The target is large ribosomal subunit protein bL9 from Actinomycetota.

Target sequence: MQVILKQDVEKIGSRGEIVDVSRGYVRNFLVPRGLAEVATAAKMEEARREIQEAEERDRRMAERAGEVAATLNKSVITIEARTGEDERIFGSITPANIAQAIERARGIRLDRRRVKLDEPIRTLGTHQVPVQVHGEIEASVKVIVVPKL

Starting nanobody, numbered sequentially along the chain: QVQLQESGGGLVQAGGSLRLSCAASERARSYKVMGWFRQGPGKEREFAAAIWWRVPFTYYADSVKGRFTISRDNDKNTVYLQMNSLKPDDTAVYYCAAFNLGDGTDWDGPDLDGYWGQGTQVTVSS

A model of the two together, with the target as the first chain:
Amino acid sequence: MQVILKQDVEKIGSRGEIVDVSRGYVRNFLVPRGLAEVATAAKMEEARREIQEAEERDRRMAERAGEVAATLNKSVITIEARTGEDERIFGSITPANIAQAIERARGIRLDRRRVKLDEPIRTLGTHQVPVQVHGEIEASVKVIVVPKL
Amino acid sequence: QVQLQESGGGLVQAGGSLRLSCAASERARSYKVMGWFRQGPGKEREFAAAIWWRVPFTYYADSVKGRFTISRDNDKNTVYLQMNSLKPDDTAVYYCAAFNLGDGTDWDGPDLDGYWGQGTQVTVSS
């Protein structure tokens, strides 16, 4: 009998896994304790489709990652900031700001977590910003922070 | 009406210097930034240097940083490019430009909104 685990069950499987176990074990132990539910054909098809869709999205991103990295490596992206004294800016430039500027400049959508700043940018001028595009594929985008009038 | 007139181009030996000038009409002051771009033989136009009218800020392409100096004379509405230590690779038509920029502007992108001069030829011989 196939069931979907609702939580980790020792020696059986992990939460969300489809496992084949004896009908008695399902009836007398797993279902009464809320540890599993019977896997209907509809639920198994839905789960399989979700896995396939996730795998397809990841494959498409990997295929495009080289082109994205090449574009980012040659880009010089402008961000305006209000300035104080000594080339310091008011506030800071965050990974989210950089991701938004990249999208505006090149139409490339990146999760802010892919923009790898150790610390927010607090000064005018040129900054080389590492970007993890997908998997092991990385890029470095040049960001120039300029005065906002 | 924006008018930009470049001058100061010419032929110079490698290692030499030239000073370019860009006389701008008063209307050019409505733009935030003045800059120099260049287009070498068989190459695409590329950014060289920029200066802001209202703040003491300049920006240089890596290929010219340390050799070129952009400056301005606000009373004359004129922008200058002092080019030192010239190399044959600096041979190009140099264009003065007046433009604005904002978040996400790509300096080498085709969408840089602005006005351009007619250009002045700089030729650097070996």

Every structure and outcome here comes from computer prediction, not from experiment.

Are R54I and L101F together harmful or helpful? The binder's Arg54, in CDR2, rests on target Leu149, while its Leu101, in CDR3, grazes target Thr78 and Glu80.

Result: Very harmful, by prediction. Ile54 still meets Leu149, and Phe101 packs against target Thr78, Glu80 and Val146. These added contacts do not explain the loss, and either substitution could be responsible.

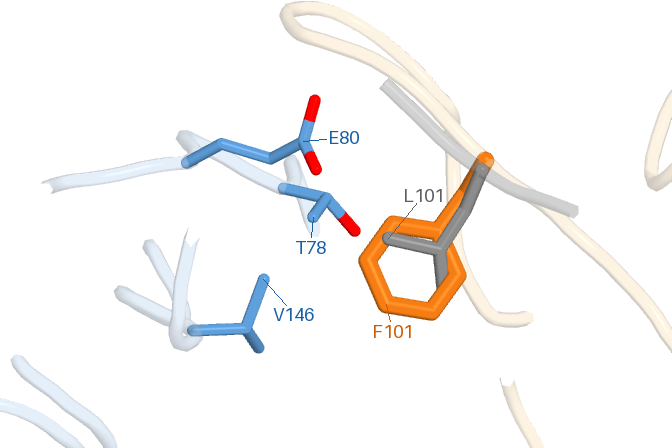
L101F beside target Thr78, Glu80 and Val146, with the old side chain gray, the new one orange and the target's residues blue. These views use one predicted model apiece and draw its polar contacts as dashes; the text follows the consensus of the predictions, so the two can differ.

Does predicted binding go up, go down or stay flat with K32G, F57W and D106N? Binder Lys32, in CDR1, forms a salt bridge with target Glu80 and touches Leu149. In CDR2, Phe57 lies on target Leu124, Val146 and Pro147, and in CDR3, Asp106 pairs with target Arg106.

Result: Far down, with no reliable placement on the target. Removing two charge pairs while enlarging a packed ring may be too much at once.

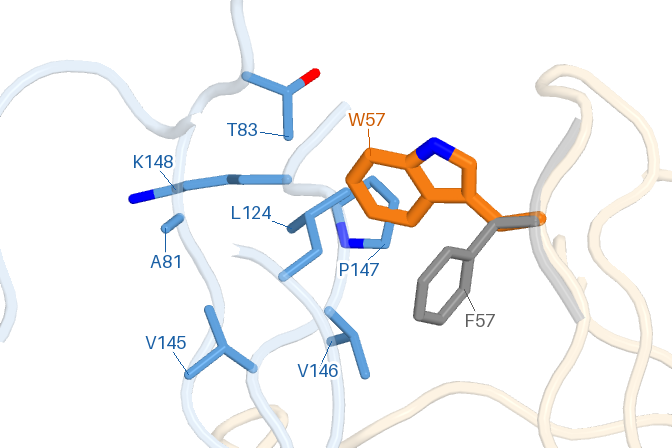
F57W laid onto the earlier pose, near target Leu124, Val146 and Pro147.

How do G102P, D103G and D106G in CDR3 compare with the best design so far? Binder Gly102 brushes target Thr78 and Glu80. Asp103 hydrogen-bonds to Glu80's backbone, close to its negative charge, and Asp106 pairs with target Arg106.

Result: They probably match it and are not kept. Positions 102 and 103 lose steady contact, the salt bridge goes, and binder Gly104 and Thr105 lose their hydrogen bonds to Thr78. New contacts may compensate, including a bond from Gly104's backbone to target Arg106.

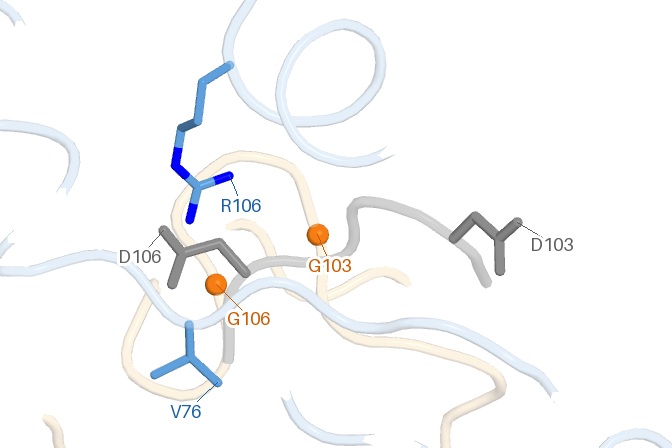
D103G and D106G near target Val76 and Arg106, with the old binder laid onto the new pose.

Up, down or flat after R54N, Y59R and G104R? In CDR2, Arg54 touches target Leu149 and Tyr59 touches target Ile144. Binder Gly104 bonds backbone to backbone with target Thr78.

Result: Predicted binding falls steeply. The nanobody shifts to a different pose, where the new residues only skim target Ala39, Lys43, Ile51 and Arg57. Two added arginines may suit the original site poorly.

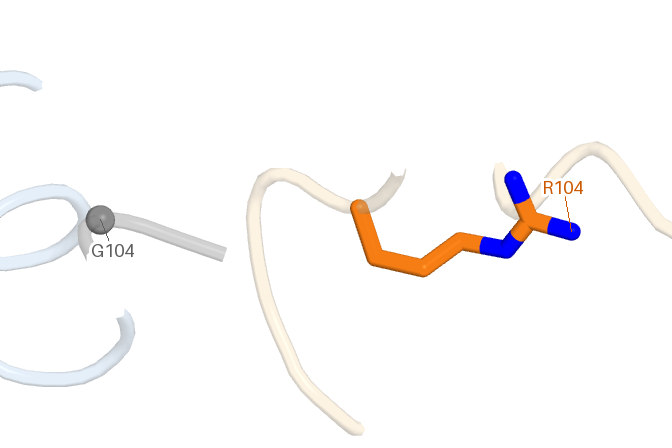
G104R with the old binder laid onto the new pose, and no target residue near enough to draw.

Does V55L help or harm? Binder Val55, in CDR2, sits against target Pro147 and Leu149.

Result: It harms predicted binding. Leu55 touches the same two residues, so the contacts offer no explanation. The shorter valine may simply fit better.

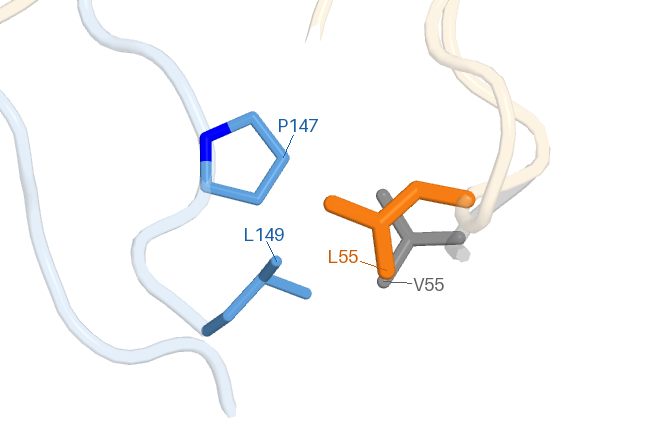
V55L beside target Pro147 and Leu149.

Which way does binding move with L101K, G102E and G104M? Binder Leu101 and Gly102 lightly touch target Thr78 and Glu80, and Gly104 bonds to Thr78's backbone.

Result: Sharply down in the prediction, which finds no dependable pose. Replacing two glycines with long side chains could keep CDR3 from lying along the target strand, though Lys101 may contribute too.

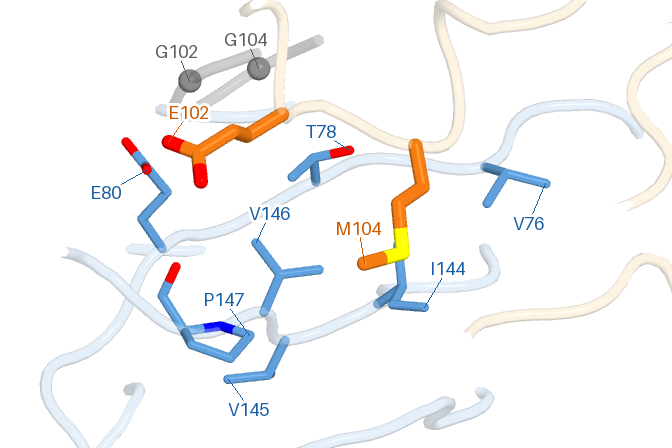
G104M and G102E laid onto the earlier pose, near target Val76, Thr78 and Glu80.

How do L101Y and D103W fare against the best design so far, still the starting nanobody? Binder Leu101 grazes target Thr78 and Glu80, and Asp103 bonds to Glu80's backbone.

Result: They are expected to fall far short. Tyr101 packs on target Thr78, Glu80 and Val146 and bonds to Pro147's backbone. Trp103 spreads across target Ile79, Glu80, Asn97, Gln100, Ala101 and Arg104, while binder Val55 loses Pro147. The large rings may displace the loops despite touching more of the target.

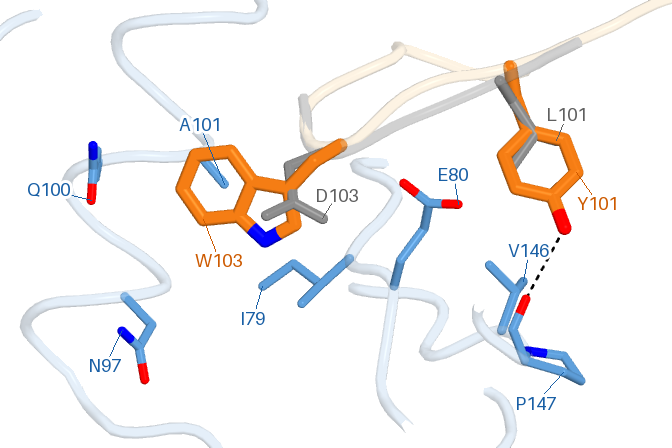
D103W and L101Y among target Ile79, Glu80, Ala101, Val146 and Pro147.

Up, down or flat for L101V alone? Binder Leu101 has only glancing contact with target Thr78 and Glu80.

Result: Predicted binding goes up, and Val101 is carried forward. It packs on Thr78, suggesting that a compact hydrophobic side chain seats well here. That fits the poor showing of variants carrying phenylalanine, lysine or tyrosine at 101, although each had other substitutions.

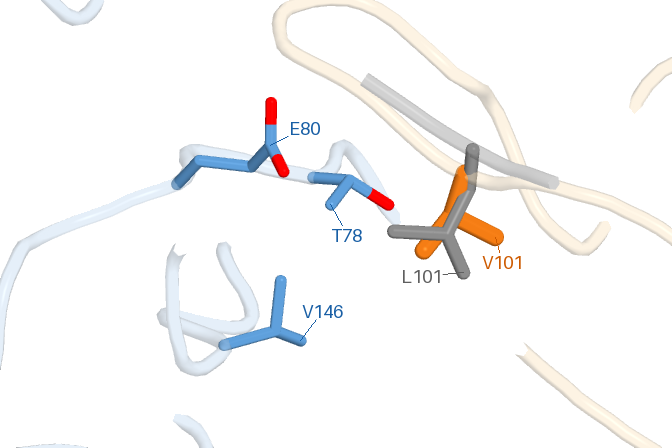
L101V beside target Thr78, Glu80 and Val146.

Are D103S and D108N helpful or harmful? Binder Asp103 bonds to target Glu80's backbone, near its like charge, and now also forms a salt bridge with target Arg104. Asp108, also in CDR3, brushes target Lys74 and Arg106.

Result: Helpful, according to the prediction, and both are kept. Ser103 retains the Glu80 bond and uses its own backbone to bond to Arg104, while Asn108 bonds to Lys74's backbone. Binder Gly104 gains a backbone bond with target Ala105, and Asp106 packs on target Ile77. The neutral side chains may let the loop settle closer.

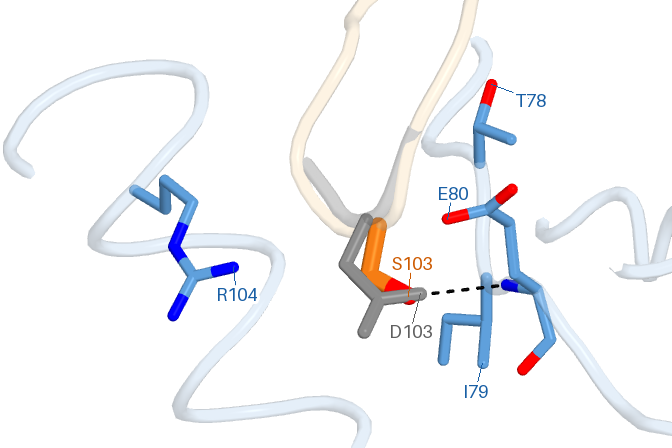
D103S beside target Thr78, Ile79, Glu80 and Arg104.

Does binding rise, fall or hold with K32F and G102S? Binder Lys32 pairs with target Glu80 and touches Leu149, and Gly102 skims target Thr78 and Glu80.

Result: It is predicted to hold, and neither is adopted. Phe32 keeps the Leu149 contact without the salt bridge, and Ser102 touches as lightly as glycine did. That charge pair therefore seems dispensable here.

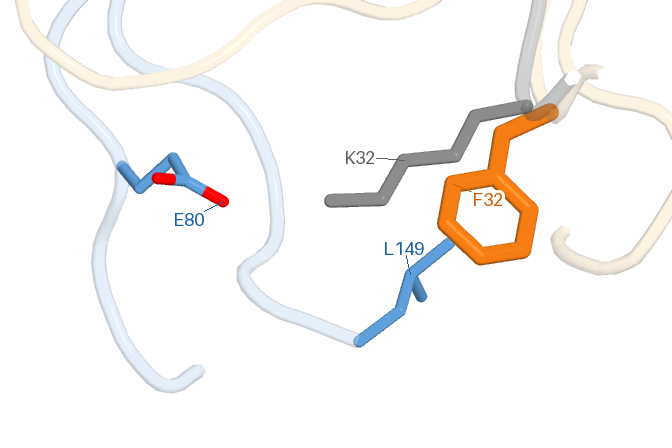
K32F beside target Glu80 and Leu149.

How do S103T and W107L compare with the best design so far? Binder Ser103 bonds to target Glu80 and Arg104. Trp107, in CDR3, shares a backbone bond with target Val76, packs on Val76 and Ile144, and hydrogen-bonds to Thr78.

Result: They probably outperform it, and both go forward. Thr103 keeps the Glu80 bond, loses the Arg104 bond and packs on target Ile79. Leu107 keeps the backbone bond and rests on Val76 and Thr78. Binder Gly102 gains a bond to Thr78, while Tyr59 loses a contact with Val76. A closer fit along the strand is plausible, but neither substitution can be credited separately.

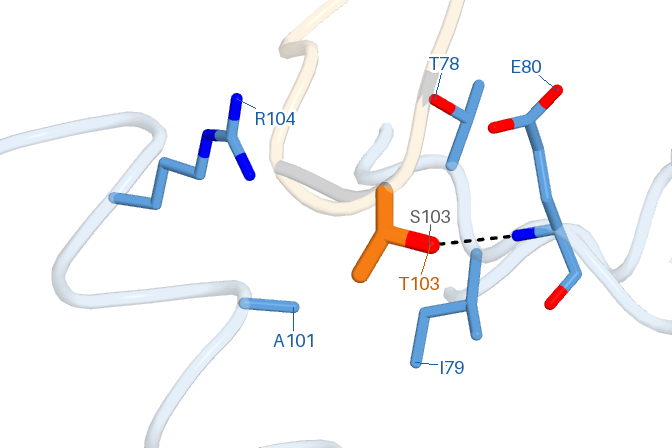
S103T near target Ile79, Glu80 and Arg104.

Up, down or flat after W52F, T103S and G114A? Binder Trp52, in CDR2, lies on target Val146. Thr103 touches target Ile79 and bonds to Glu80, and Gly114, in CDR3, has no steady contact.

Result: Up, as modelled, and all three are kept. Phe52 reaches target Val146, Pro147 and Leu149. Ser103 gives up Ile79, and Ala114 stays clear of the target. Binder Tyr59 gains Val146 and framework Asp62 packs on target Lys142, while Val55 loses Pro147. The smaller ring may nestle better into this hydrophobic patch, though it is not tested alone.

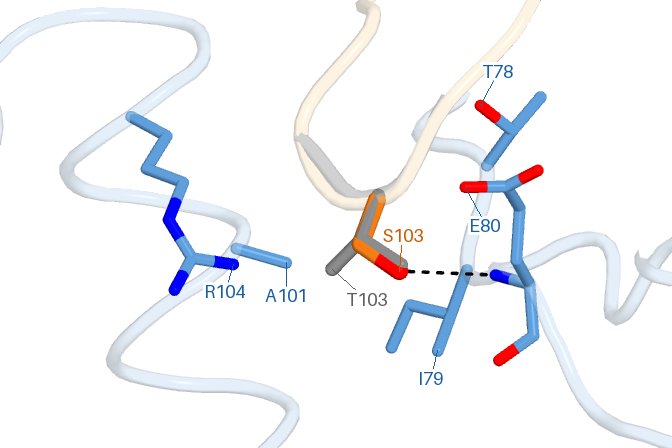
T103S near target Ile79, Glu80 and Arg104.

Is S103D harmful or helpful? Binder Ser103 hydrogen-bonds to the backbone of target Glu80.

Result: Neither, the prediction suggests, so serine stays. Asp103 makes the same bond despite Glu80's nearby negative charge. Repulsion seems to cost little here, which cautions against crediting D103S for the earlier gain alongside D108N.

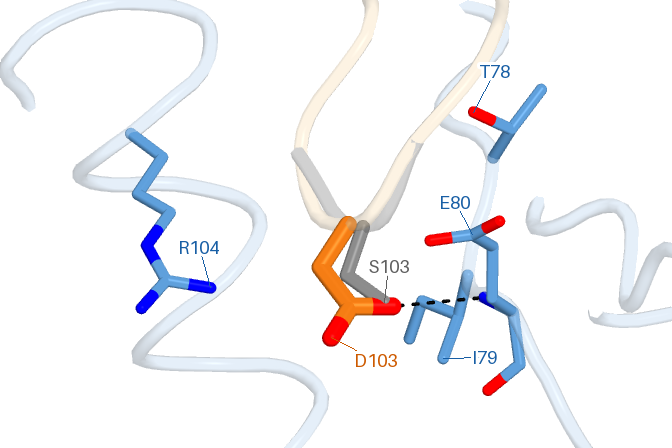
S103D near target Ile79, Glu80 and Arg104.

Where does binding go with S30R and G102S? Binder Ser30, in CDR1, has no steady contact, and Gly102's backbone bonds to target Thr78.

Result: It stays flat in the prediction, and neither is kept. Arg30 finds no partner and Ser102 preserves the bond, which needs no particular side chain. Binder Asp62 loses its packing on target Lys142 at little apparent cost.

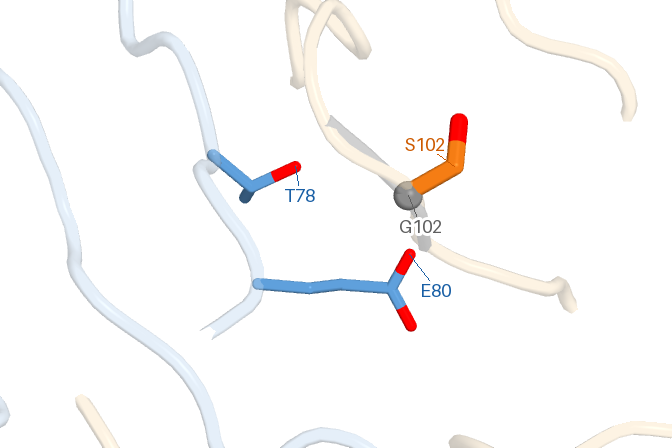
G102S beside target Thr78 and Glu80.

How do F57Y and G104L measure up to the best design so far? Binder Phe57 packs on target Leu124 and Pro147, and Gly104 makes backbone bonds with target Thr78 and Ala105.

Result: They probably underperform it by a wide margin. Tyr57 adds contact with target Glu87. Leu104 keeps the Thr78 bond but loses the Ala105 bond, packing instead on target Ala101 and Arg104. A side chain here may crowd the helix, consistent with the other variants that replace Gly104, though Tyr57 could share the blame.

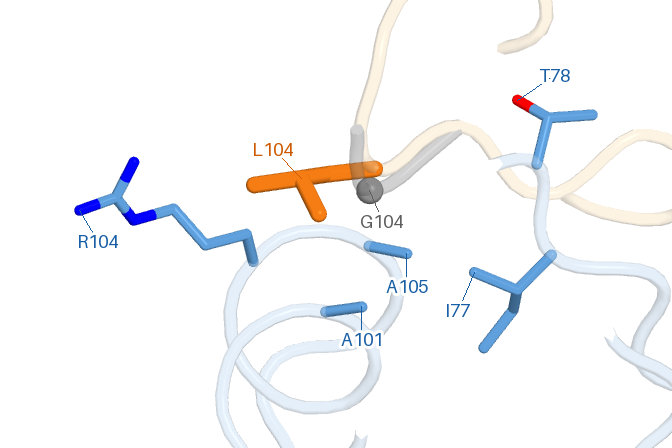
G104L among target Thr78, Ala101, Arg104 and Ala105.

The best design overall carries W52F, L101V, D103S, W107L, D108N and G114A. It is predicted to bind far better than the start, with a confidently modelled interface.

Its sequence: QVQLQESGGGLVQAGGSLRLSCAASERARSYKVMGWFRQGPGKEREFAAAIFWRVPFTYYADSVKGRFTISRDNDKNTVYLQMNSLKPDDTAVYYCAAFNVGSGTDLNGPDLDAYWGQGTQVTVSS

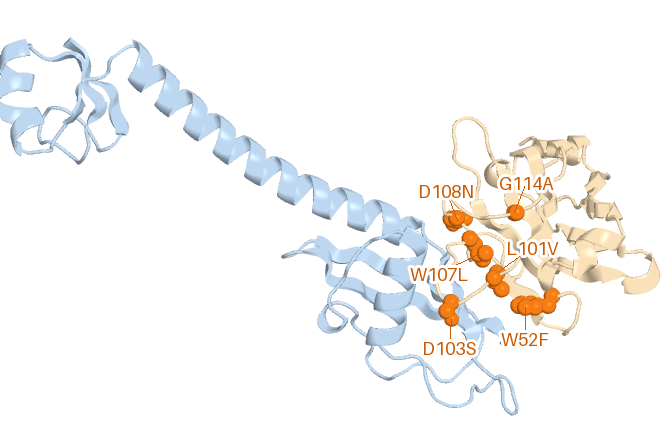
The whole final complex, target pale blue and binder pale orange, with side chains that differ from the start as orange spheres.

Against this target, the predictions favor a CDR3 that runs along target residues 74 to 80, held largely by hydrogen bonds involving backbone atoms. They favor compact valine at binder position 101, glycine at 104, and a small polar residue at 103, where serine and aspartate perform alike. In the best design, binder Asp106 pairs with target Arg106, Leu107 covers Val76 and Thr78, and Asn108 bonds to Lys74, which also pairs with framework Glu44.

They also favor hydrophobic side chains in CDR2, where Phe52, Val55, Phe57 and Tyr59 cover target Leu124, Ile144, Val146, Pro147 and Leu149. The salt bridge from binder Lys32 appears optional. Avoid leucine at 55, and be wary of large rings at 101 or 103, larger rings at 57 and any side chain at 104, although those appear only in combined substitutions. Throughout, a close fit seems to matter more than extra contact.